Designing a nanobody against ZraR

The target is ZraR, a bacterial transcriptional regulatory protein. The site lies mostly on its loops, with parts of neighbouring helices and a strand, and offers both nonpolar side chains and backbone groups available for hydrogen bonding.

Target sequence used: MRFEGWRLLVIEDDPDGREVLIRIFRHYNIWVNVVKTAEEALEALRQDAYTAIVIDLALPGMDGWTFLSRLRAMHVLTPCFAITAYHSSDVAVKAIRSGFIGYMPKPIEAGAFVRELERVLAPT

Starting nanobody: QVKLEESGGGLVQAGRSLRLSCAASEHNVIILTMGWFRQAPGKERESVAVIYIINGVTSYADSVKGRFTISRDNAKKTLYLQMNSLKPEDTAVYYCAAHAISPGPSQSWGQGTQVTVSS

Folding the sequences together gives this model.
């Protein structure tokens, strides 16, 4: 199966954004746990293991940049994939230099998003 | 589960270099991320360096940037940490860790190797 065994953790505070992501992952038969805050995600990671994390960089409270730093302080190596409304080449470079495995600009295009996740999460 | 074995630790004079190795034995798993962590006496374990296996992206703790380099030899399934310009503050037990997927996600740790940097 193309995405067999995948378990994604998604952090998105916007209800419309969450609905979009849930519909994308359901269409591709990808198991997902969607939470609203970085704090909820940290708690989920204490309880279960995930293939990867998808996080909006511009979350209120703990943002995606701080979340990645906190994740490593918790000794978690789960790869993080960034979503951002602030799309530029500078943001892309900063995301990779900060340790995100990849990124995707909003608005999310389903096919491109899933292809990018597959490119970074499915070694040959 | 991934089995991880560190080596290359020891006593080294400040300003000198040391290279740590972590051999990974893989059995029906795919490793996505590997990293080095360290724990100094009386301190909490901290991240040192992380590498994503597929695209080679690395990240480092600020305290080691420019001095340490993480790398992996895919043919030998071995993770390395090249540690240059060592300082007494780098004294710690160094742990290798790996995040694997397939059949399901998991994270594994090595037993650790001691690095002691004398002034």
């Amino acid at each position: 199966m193309r995405f067999e065994g995948w378990r994604l953790l998604v952090i998105e505070d916007d209800p419309d954004g969450r609905e979009v992501l849930i519909r994308i992952f359901r269409h591709y038969n990808i198991w997902v746990n969607v939470v609203k805050t970085a704090e909820e995600a940290l708690e989920a990671l204490r309880q279960d293991a995930y293939t990867a994390i998808v996080i909006d960089l511009a979350l209120p409270g703990m943002d995606g940049w701080t979340f990645l730093s906190r994740l490593r302080a918790m000794h978690v190596l789960t790869p993080c994939f960034a979503i951002t409304a602030y799309h530029s080449s500078d943001v892309a470079v900063k995301a990779i230099r900060s340790g995100f495995i990849g990124y995707m600009p909003k608005p999310i295009e389903a096919g491109a998003f899933v292809r990018e996740l597959e490119r970074v999460l499915a070694p040959t | 589960q991934v089995k991880l074995e560190e080596s290359g630790g020891g006593l080294v004079q400040a300003g000198r270099s040391l290279r740590l190795s972590c051999a990974a034995s893989e059995h029906n798993v795919i490793i996505l991320t590997m990293g080095w962590f360290r724990q100094a006496p009386g301190k909490e374990r901290e991240s040192v360096a992380v590498i994503y296996i597929i695209n080679g992206v690395t990240s480092y703790a600020d305290s080691v940037k420019g001095r340490f380099t993480i790398s992996r030899d895919n043919a030998k399934k071995t993770l390395y940490l090249q540690m240059n310009s060592l300082k007494p503050e780098d004294t710690a037990v160094y742990y290798c860790a790996a995040h694997a997927i397939s059949p399901g996600p998991s994270q594994s740790w090595g037993q650790g190797t001691q690095v002691t940097v004398s002034s």

All structures and changes in binding described here are computed, not measured. Numbering runs sequentially along each chain rather than following an antibody scheme. Mutations always belong to the binder, and each design is made from, and compared with, the best so far, called the incumbent.

1. The Ser59Tyr, Ile101Val, Gln107Leu variant, modelled with the target, is seemingly a weaker binder. In CDR3, Gln107 hydrogen-bonds to the backbone of target His75 and Leu77. Leucine still touches target Leu77 but cannot make those bonds, a plausible cost. Val101 stays against target Thr51, and Tyr59 in CDR2 reaches target Arg72. The starting design remains the incumbent.

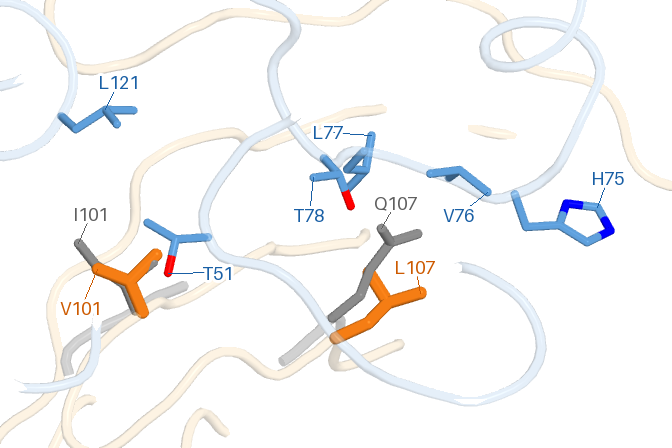
Gln107Leu and Ile101Val near target Thr51, His75 and Leu77, with old side chains gray, new ones orange and target residues blue. Dashes in these pictures mark polar contacts in a single prediction; only those that persist from model to model count as bonds in the text.

2. The binder is altered by Leu32Ala, Ile54Val and Gly104Pro, and its predicted grip tightens. In CDR1, Ala32 largely gives up leucine's contacts with target Leu121 and Pro123. In CDR2, Val54 trades target Leu121 for Ala122, while binder Ile101 now reaches that leucine. Smaller side chains may let the loops settle more closely, and Pro104, without a lasting target contact, may stiffen CDR3. All three mutations carry forward into the new incumbent.

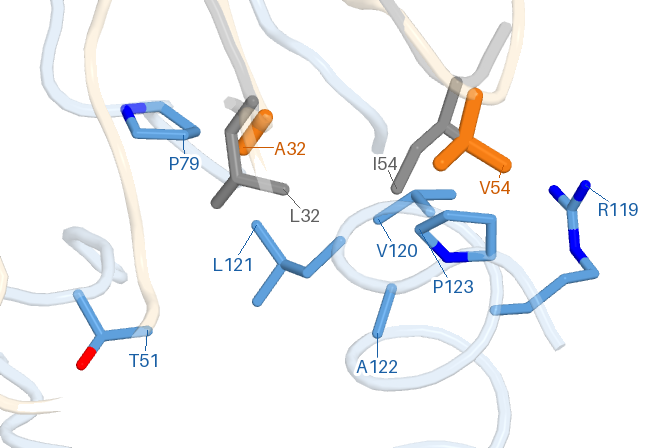
Ile54Val and Leu32Ala beside target Val120, Leu121, Ala122 and Pro123.

3. The Ser59Leu, Ala98Ser design is predicted to bind neither better nor worse than the incumbent. Leu59 rests on target Gly99, which serine only brushes, but binder Tyr52 loses target Phe100, perhaps cancelling the gain. Residue 98 in CDR3 only grazes target Leu77 in either form. Neither mutation is kept.

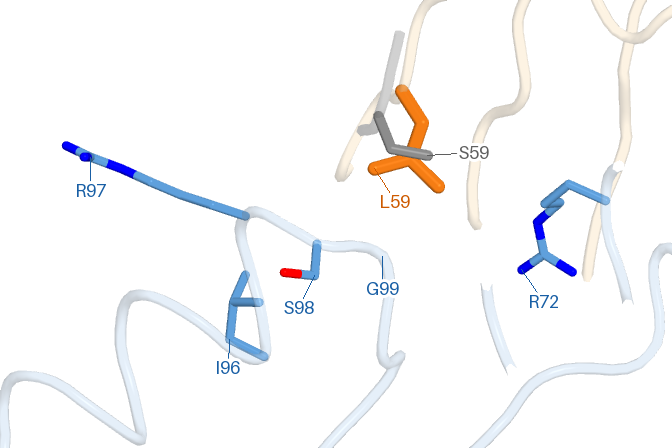
Ser59Leu beside target Arg97, Ser98 and Gly99.

4. Calculations indicate that Tyr52Arg, Ala98Tyr and Pro105Ala together strongly disfavor complex formation. Tyr52 in CDR2 lies against target Pro79, Gly99, Phe100 and Ile101, and hydrogen-bonds to target Arg72 and the Gly99 backbone. Arginine keeps only the backbone bond and brings a positive charge near target Arg72, probably causing repulsion. In CDR3, Pro105 covers target Arg7, Ala49, Tyr50 and Thr51, whereas alanine retains just Tyr50.

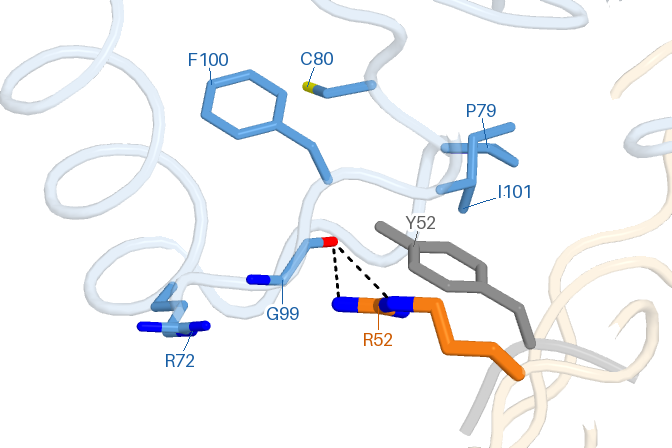
Tyr52Arg beside target Arg72, Pro79 and Gly99.

5. With Ala32Pro, Gly35Ser and Ser59Arg, the modelled nanobody appears to bind more weakly. Each new residue gains contact: Pro32 with target Pro79, Ser35 with target Leu77, and Arg59 through hydrogen bonds to the backbone of target Arg97 and Ser98. However, binder Val50 loses target Leu77, and binder Tyr52 loses target Pro79 and Phe100. The disturbed packing may outweigh the additions.

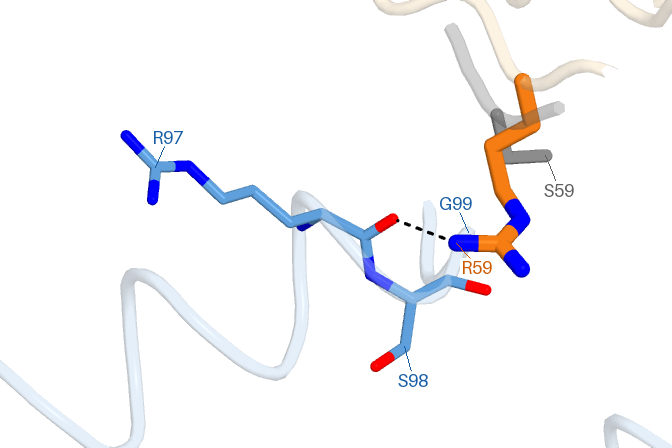
Ser59Arg beside target Arg97, Ser98 and Gly99.

6. Introducing Tyr52Leu, Thr58Ile and Pro105Asp loosens the predicted grip. Leu52 lacks tyrosine's hydrogen bonds and touches only target Ile101, while Ile58 finds no steady partner. Asp105 gains hydrogen bonds to target Thr51 but leaves target Arg7. Lost packing and the cost of partly burying a carboxylate could both contribute.

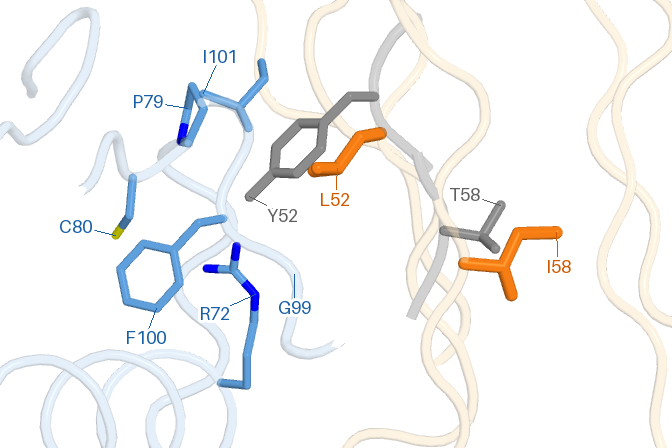
Tyr52Leu and Thr58Ile with target Arg72, Gly99 and Ile101.

7. The Gly35Ser, Tyr52Trp design looks, in the model, like a much worse binder than the incumbent. Tryptophan keeps contact with target Gly99 and Ile101 but loses tyrosine's hydrogen bonds, and binder Asn55 loses its bond to the backbone of target Ile101. As in design 5, Ser35 meets target Leu77 while binder Val50 leaves it, suggesting little room for a side chain at position 35.

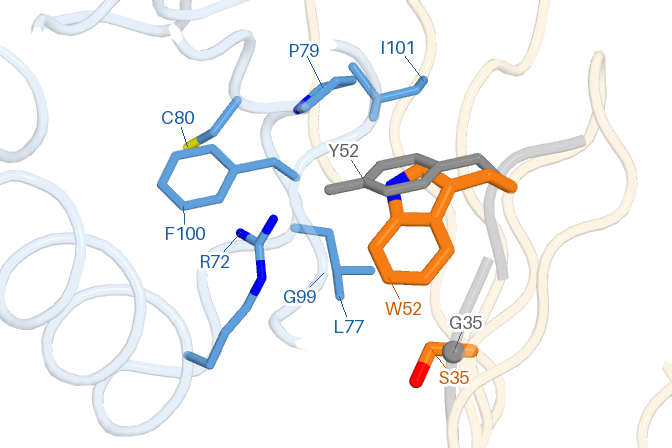
Tyr52Trp and Gly35Ser near target Leu77, Gly99 and Ile101.

8. By calculation, Val54Ala, Asn55His and Ser59Gly are together about neutral toward complex formation. Ala54 loses target Ala122, while His55 preserves the bond to the backbone of target Ile101 and adds target Val120. Gly59 gives up only glancing contacts. Binder Thr33 and Val50 also lose interactions with target Leu77, so the contacts do not readily explain the tie. The incumbent stands.

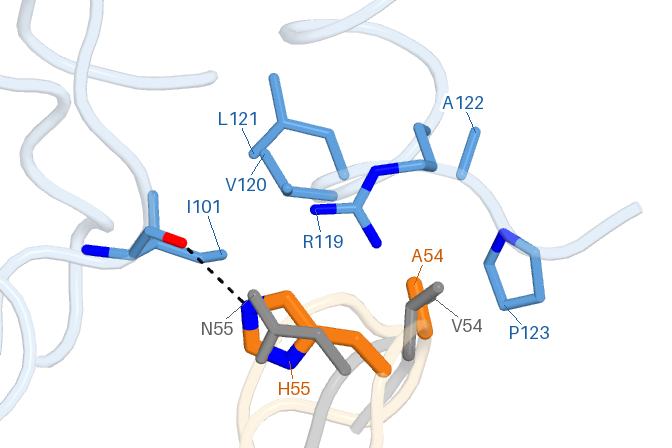
Val54Ala and Asn55His beside target Ile101, Val120 and Pro123.

9. The Val54Ile, Ser59Thr, Pro105Gly variant is modelled as a far weaker binder. Ile54 loses target Ala122, and Thr59 remains as peripheral as serine. Gly105 only skims target Ala49 and Tyr50, abandoning the patch that proline covers. Removing the ring probably costs both packing and loop rigidity, although its effect is not isolated.

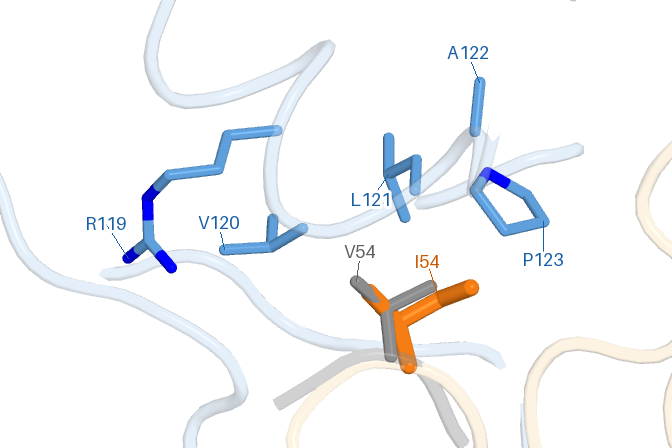
Val54Ile beside target Val120, Ala122 and Pro123.

10. The binder receives Thr33Asp and Gly35Val, and its predicted hold loosens sharply. In the incumbent, Thr33 in CDR1 rests on target Leu77 and hydrogen-bonds to its backbone, with Gly35 close by. The variant cannot be placed reliably on the target, so its contacts are unknown. Added charge and bulk beside a nonpolar residue are a possible cause.

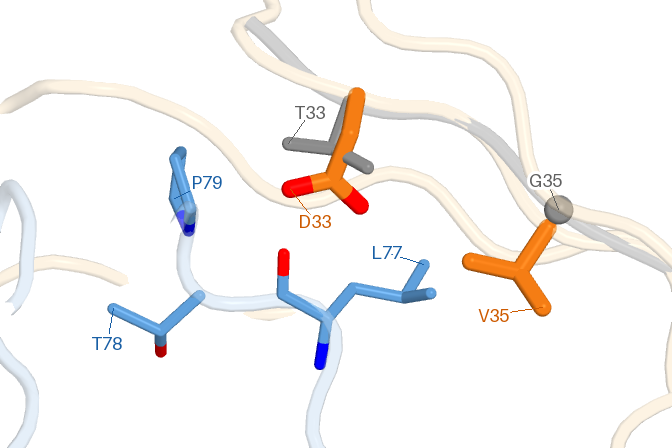
Thr33Asp and Gly35Val, overlaid on the incumbent's pose, near target Leu77, Thr78 and Pro79.

11. The Ile30Phe, Thr33Val, Val50Pro design is expected to bind less well than the incumbent. Phe30 extends a CDR1 contact with target Pro123 to Leu121 and Ala122. Val33 exchanges threonine's hydrogen bond for contact with target Pro79. Pro50 largely withdraws from target Leu77, and since proline lacks a backbone NH, it may also distort the start of CDR2.

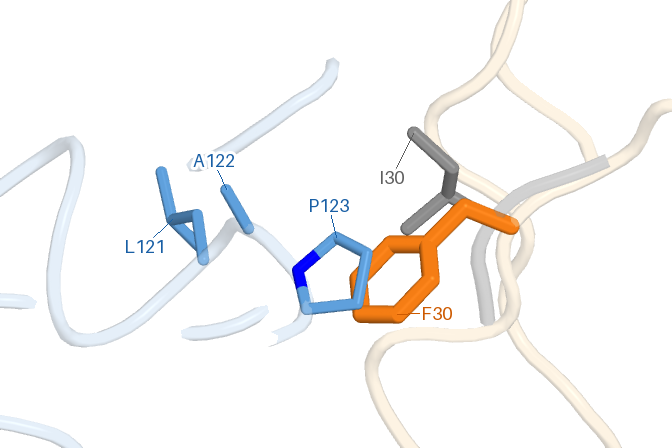
Ile30Phe beside target Leu121, Ala122 and Pro123.

12. Calculations indicate that Ala32Phe with Val50Ile greatly disfavors association. Phe32 reaches target Leu121 and Pro123, as the original leucine does, and Ile50 adds target Arg72. Yet binder Tyr52 loses target Pro79 and Phe100, and binder Val54 loses target Ala122. The larger side chains may prop the surfaces apart.

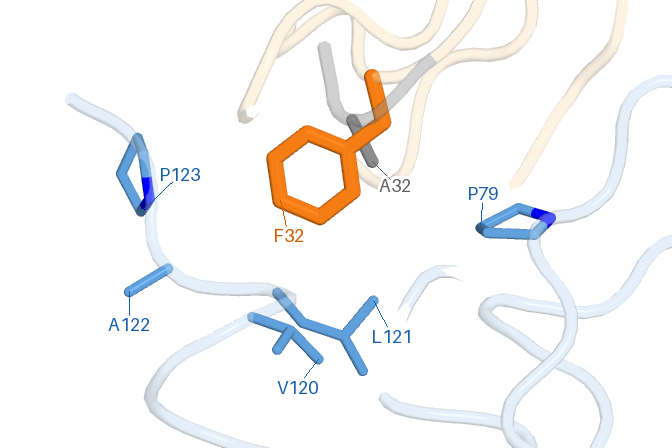
Ala32Phe beside target Pro79, Leu121 and Pro123.

13. Modelled in the complex, the Tyr52Arg, His99Asn, Pro103Asn variant seems a much weaker binder. His99 in CDR3 hydrogen-bonds to the backbone of target Tyr50 and Thr51 and lies against target Leu77, Thr78 and Pro79. The smaller asparagine keeps only the Leu77 contact. Arg52 again sheds most of tyrosine's packing, and Asn103 merely brushes target Glu4 and Gly5. The losses at positions 52 and 99 may both matter.

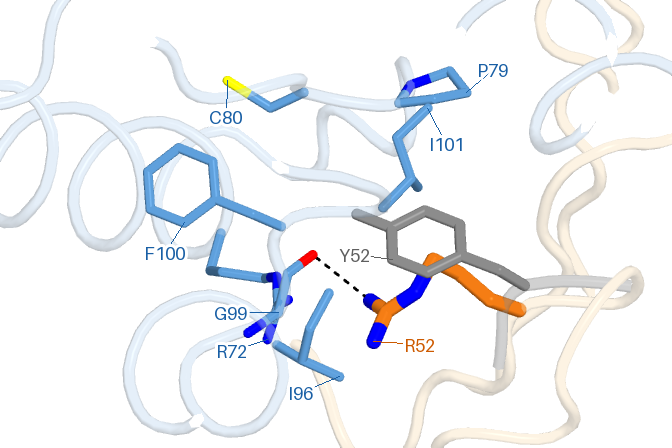
Tyr52Arg near target Arg72, Gly99 and Ile101.

14. Val54Ser, Ile101Thr and Gln107Val together slacken the computed grip greatly. Ser54 gains a hydrogen bond to the backbone of target Val120, and Thr101 still touches target Thr51 and Leu121, but both bring hydroxyls to largely nonpolar surroundings. Val107 loses the bonds to the backbone of target His75 and Leu77, along with most of its packing, a likely penalty that echoes design 1.

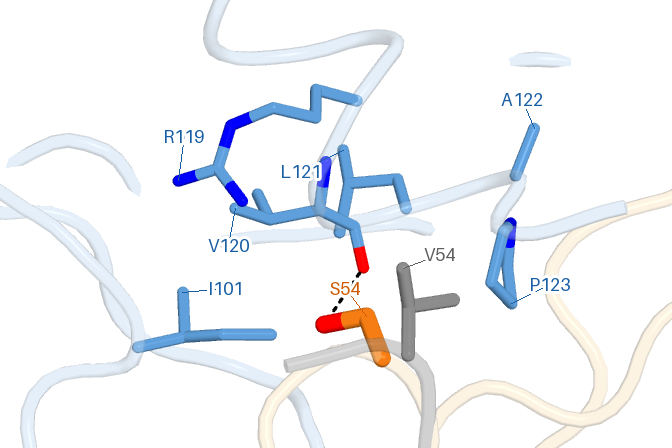
Val54Ser beside target Val120 and Pro123.

15. The Ile101Leu, Pro105Leu design is predicted to be a poorer binder than the incumbent. Leu101 keeps target Leu121 but shifts from target Thr51 to Ala122. Leu105 touches the same target residues as proline. The contacts offer little explanation, though losing proline's restraint on CDR3 may contribute.

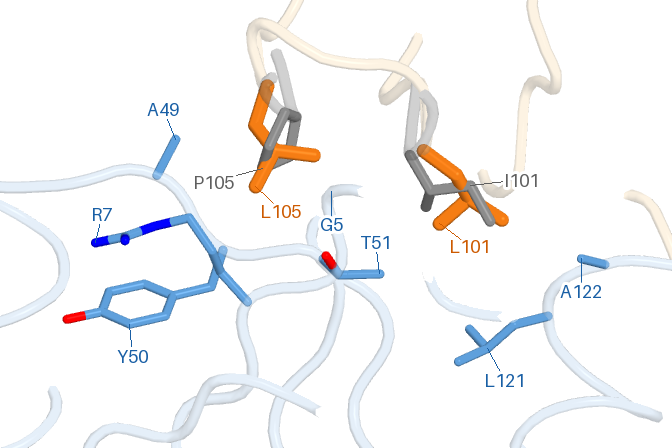
Pro105Leu and Ile101Leu near target Arg7, Tyr50, Thr51 and Leu121.

16. Calculations find Tyr52Leu with Val54Ala roughly neutral toward binding. Leu52 lies against target Gly99 and Ile101 without tyrosine's hydrogen bonds. Ala54 keeps target Val120 and exchanges target Ala122 and Pro123 for Ile101. The tie suggests that an aliphatic side chain can replace tyrosine in this setting, but the incumbent is retained.

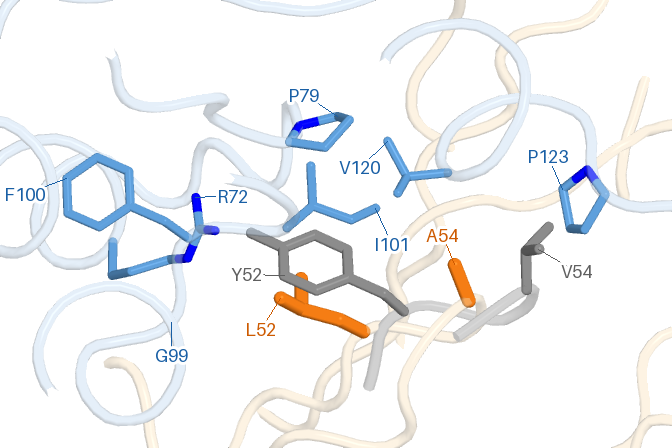
Tyr52Leu and Val54Ala near target Gly99, Ile101 and Val120.

17. The Thr33Val, Tyr52Ile variant, modelled with the target, is seemingly a stronger binder. Val33 swaps a hydroxyl for a methyl, losing a hydrogen bond but touching target Pro79 as well as Leu77. Ile52 gives up tyrosine's hydrogen bonds and sits on target Gly99 and Ile101. Nearby, binder Val54 gains target Ile101 and binder Val57 gains target Arg97, although binder Asn55 loses its backbone bond. A closer nonpolar fit may repay the lost bonds, but neither mutation can be credited alone. Both carry forward.

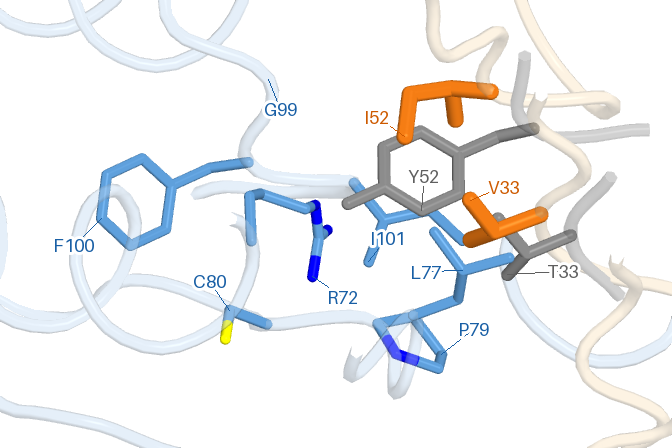
Tyr52Ile and Thr33Val near target Leu77, Pro79, Gly99 and Ile101.

Design 17 is the best overall and is predicted to bind far better than the start. It carries Leu32Ala, Thr33Val, Tyr52Ile, Ile54Val and Gly104Pro, and its interface is modelled with confidence.

Final sequence: QVKLEESGGGLVQAGRSLRLSCAASEHNVIIAVMGWFRQAPGKERESVAVIIIVNGVTSYADSVKGRFTISRDNAKKTLYLQMNSLKPEDTAVYYCAAHAISPPPSQSWGQGTQVTVSS

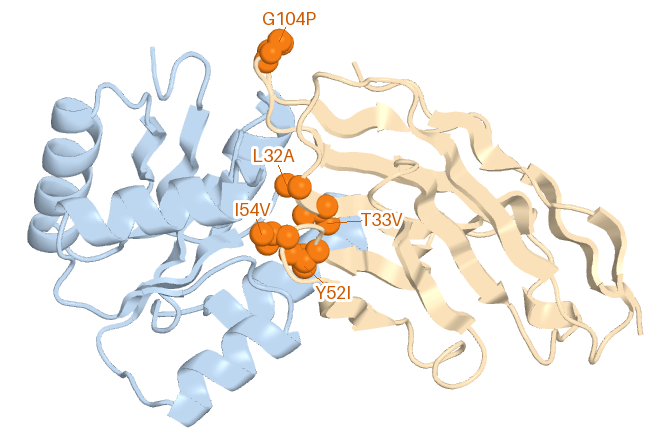
The whole final complex, with the target pale blue, the binder pale orange and side chains that differ from the start as orange spheres.

The predictions favor compact nonpolar side chains on this target's hydrophobic patches. Binder Val33, Phe37 and Val50 surround target Leu77, while binder Ile52 and Val54 cover target Gly99, Ile101 and Val120. Binder Ile101 spans target Thr51 and Leu121, and binder Pro105 lies over target Arg7, Tyr50 and Thr51. The polar side chains worth keeping are binder His99 and Gln107, which hydrogen-bond to target backbone. Framework Arg45 and Trp109 meet target His75, though neither is varied.

Because mutations are tested in groups, rules for single positions remain inferences. The predictions favor keeping binder positions 32 and 35 small and preserving Val50, Ile101 and Pro105. They argue against aspartate at 33, arginine or tryptophan at 52, nonpolar replacements at 107, and bulk that gains a contact at the expense of neighbouring packing.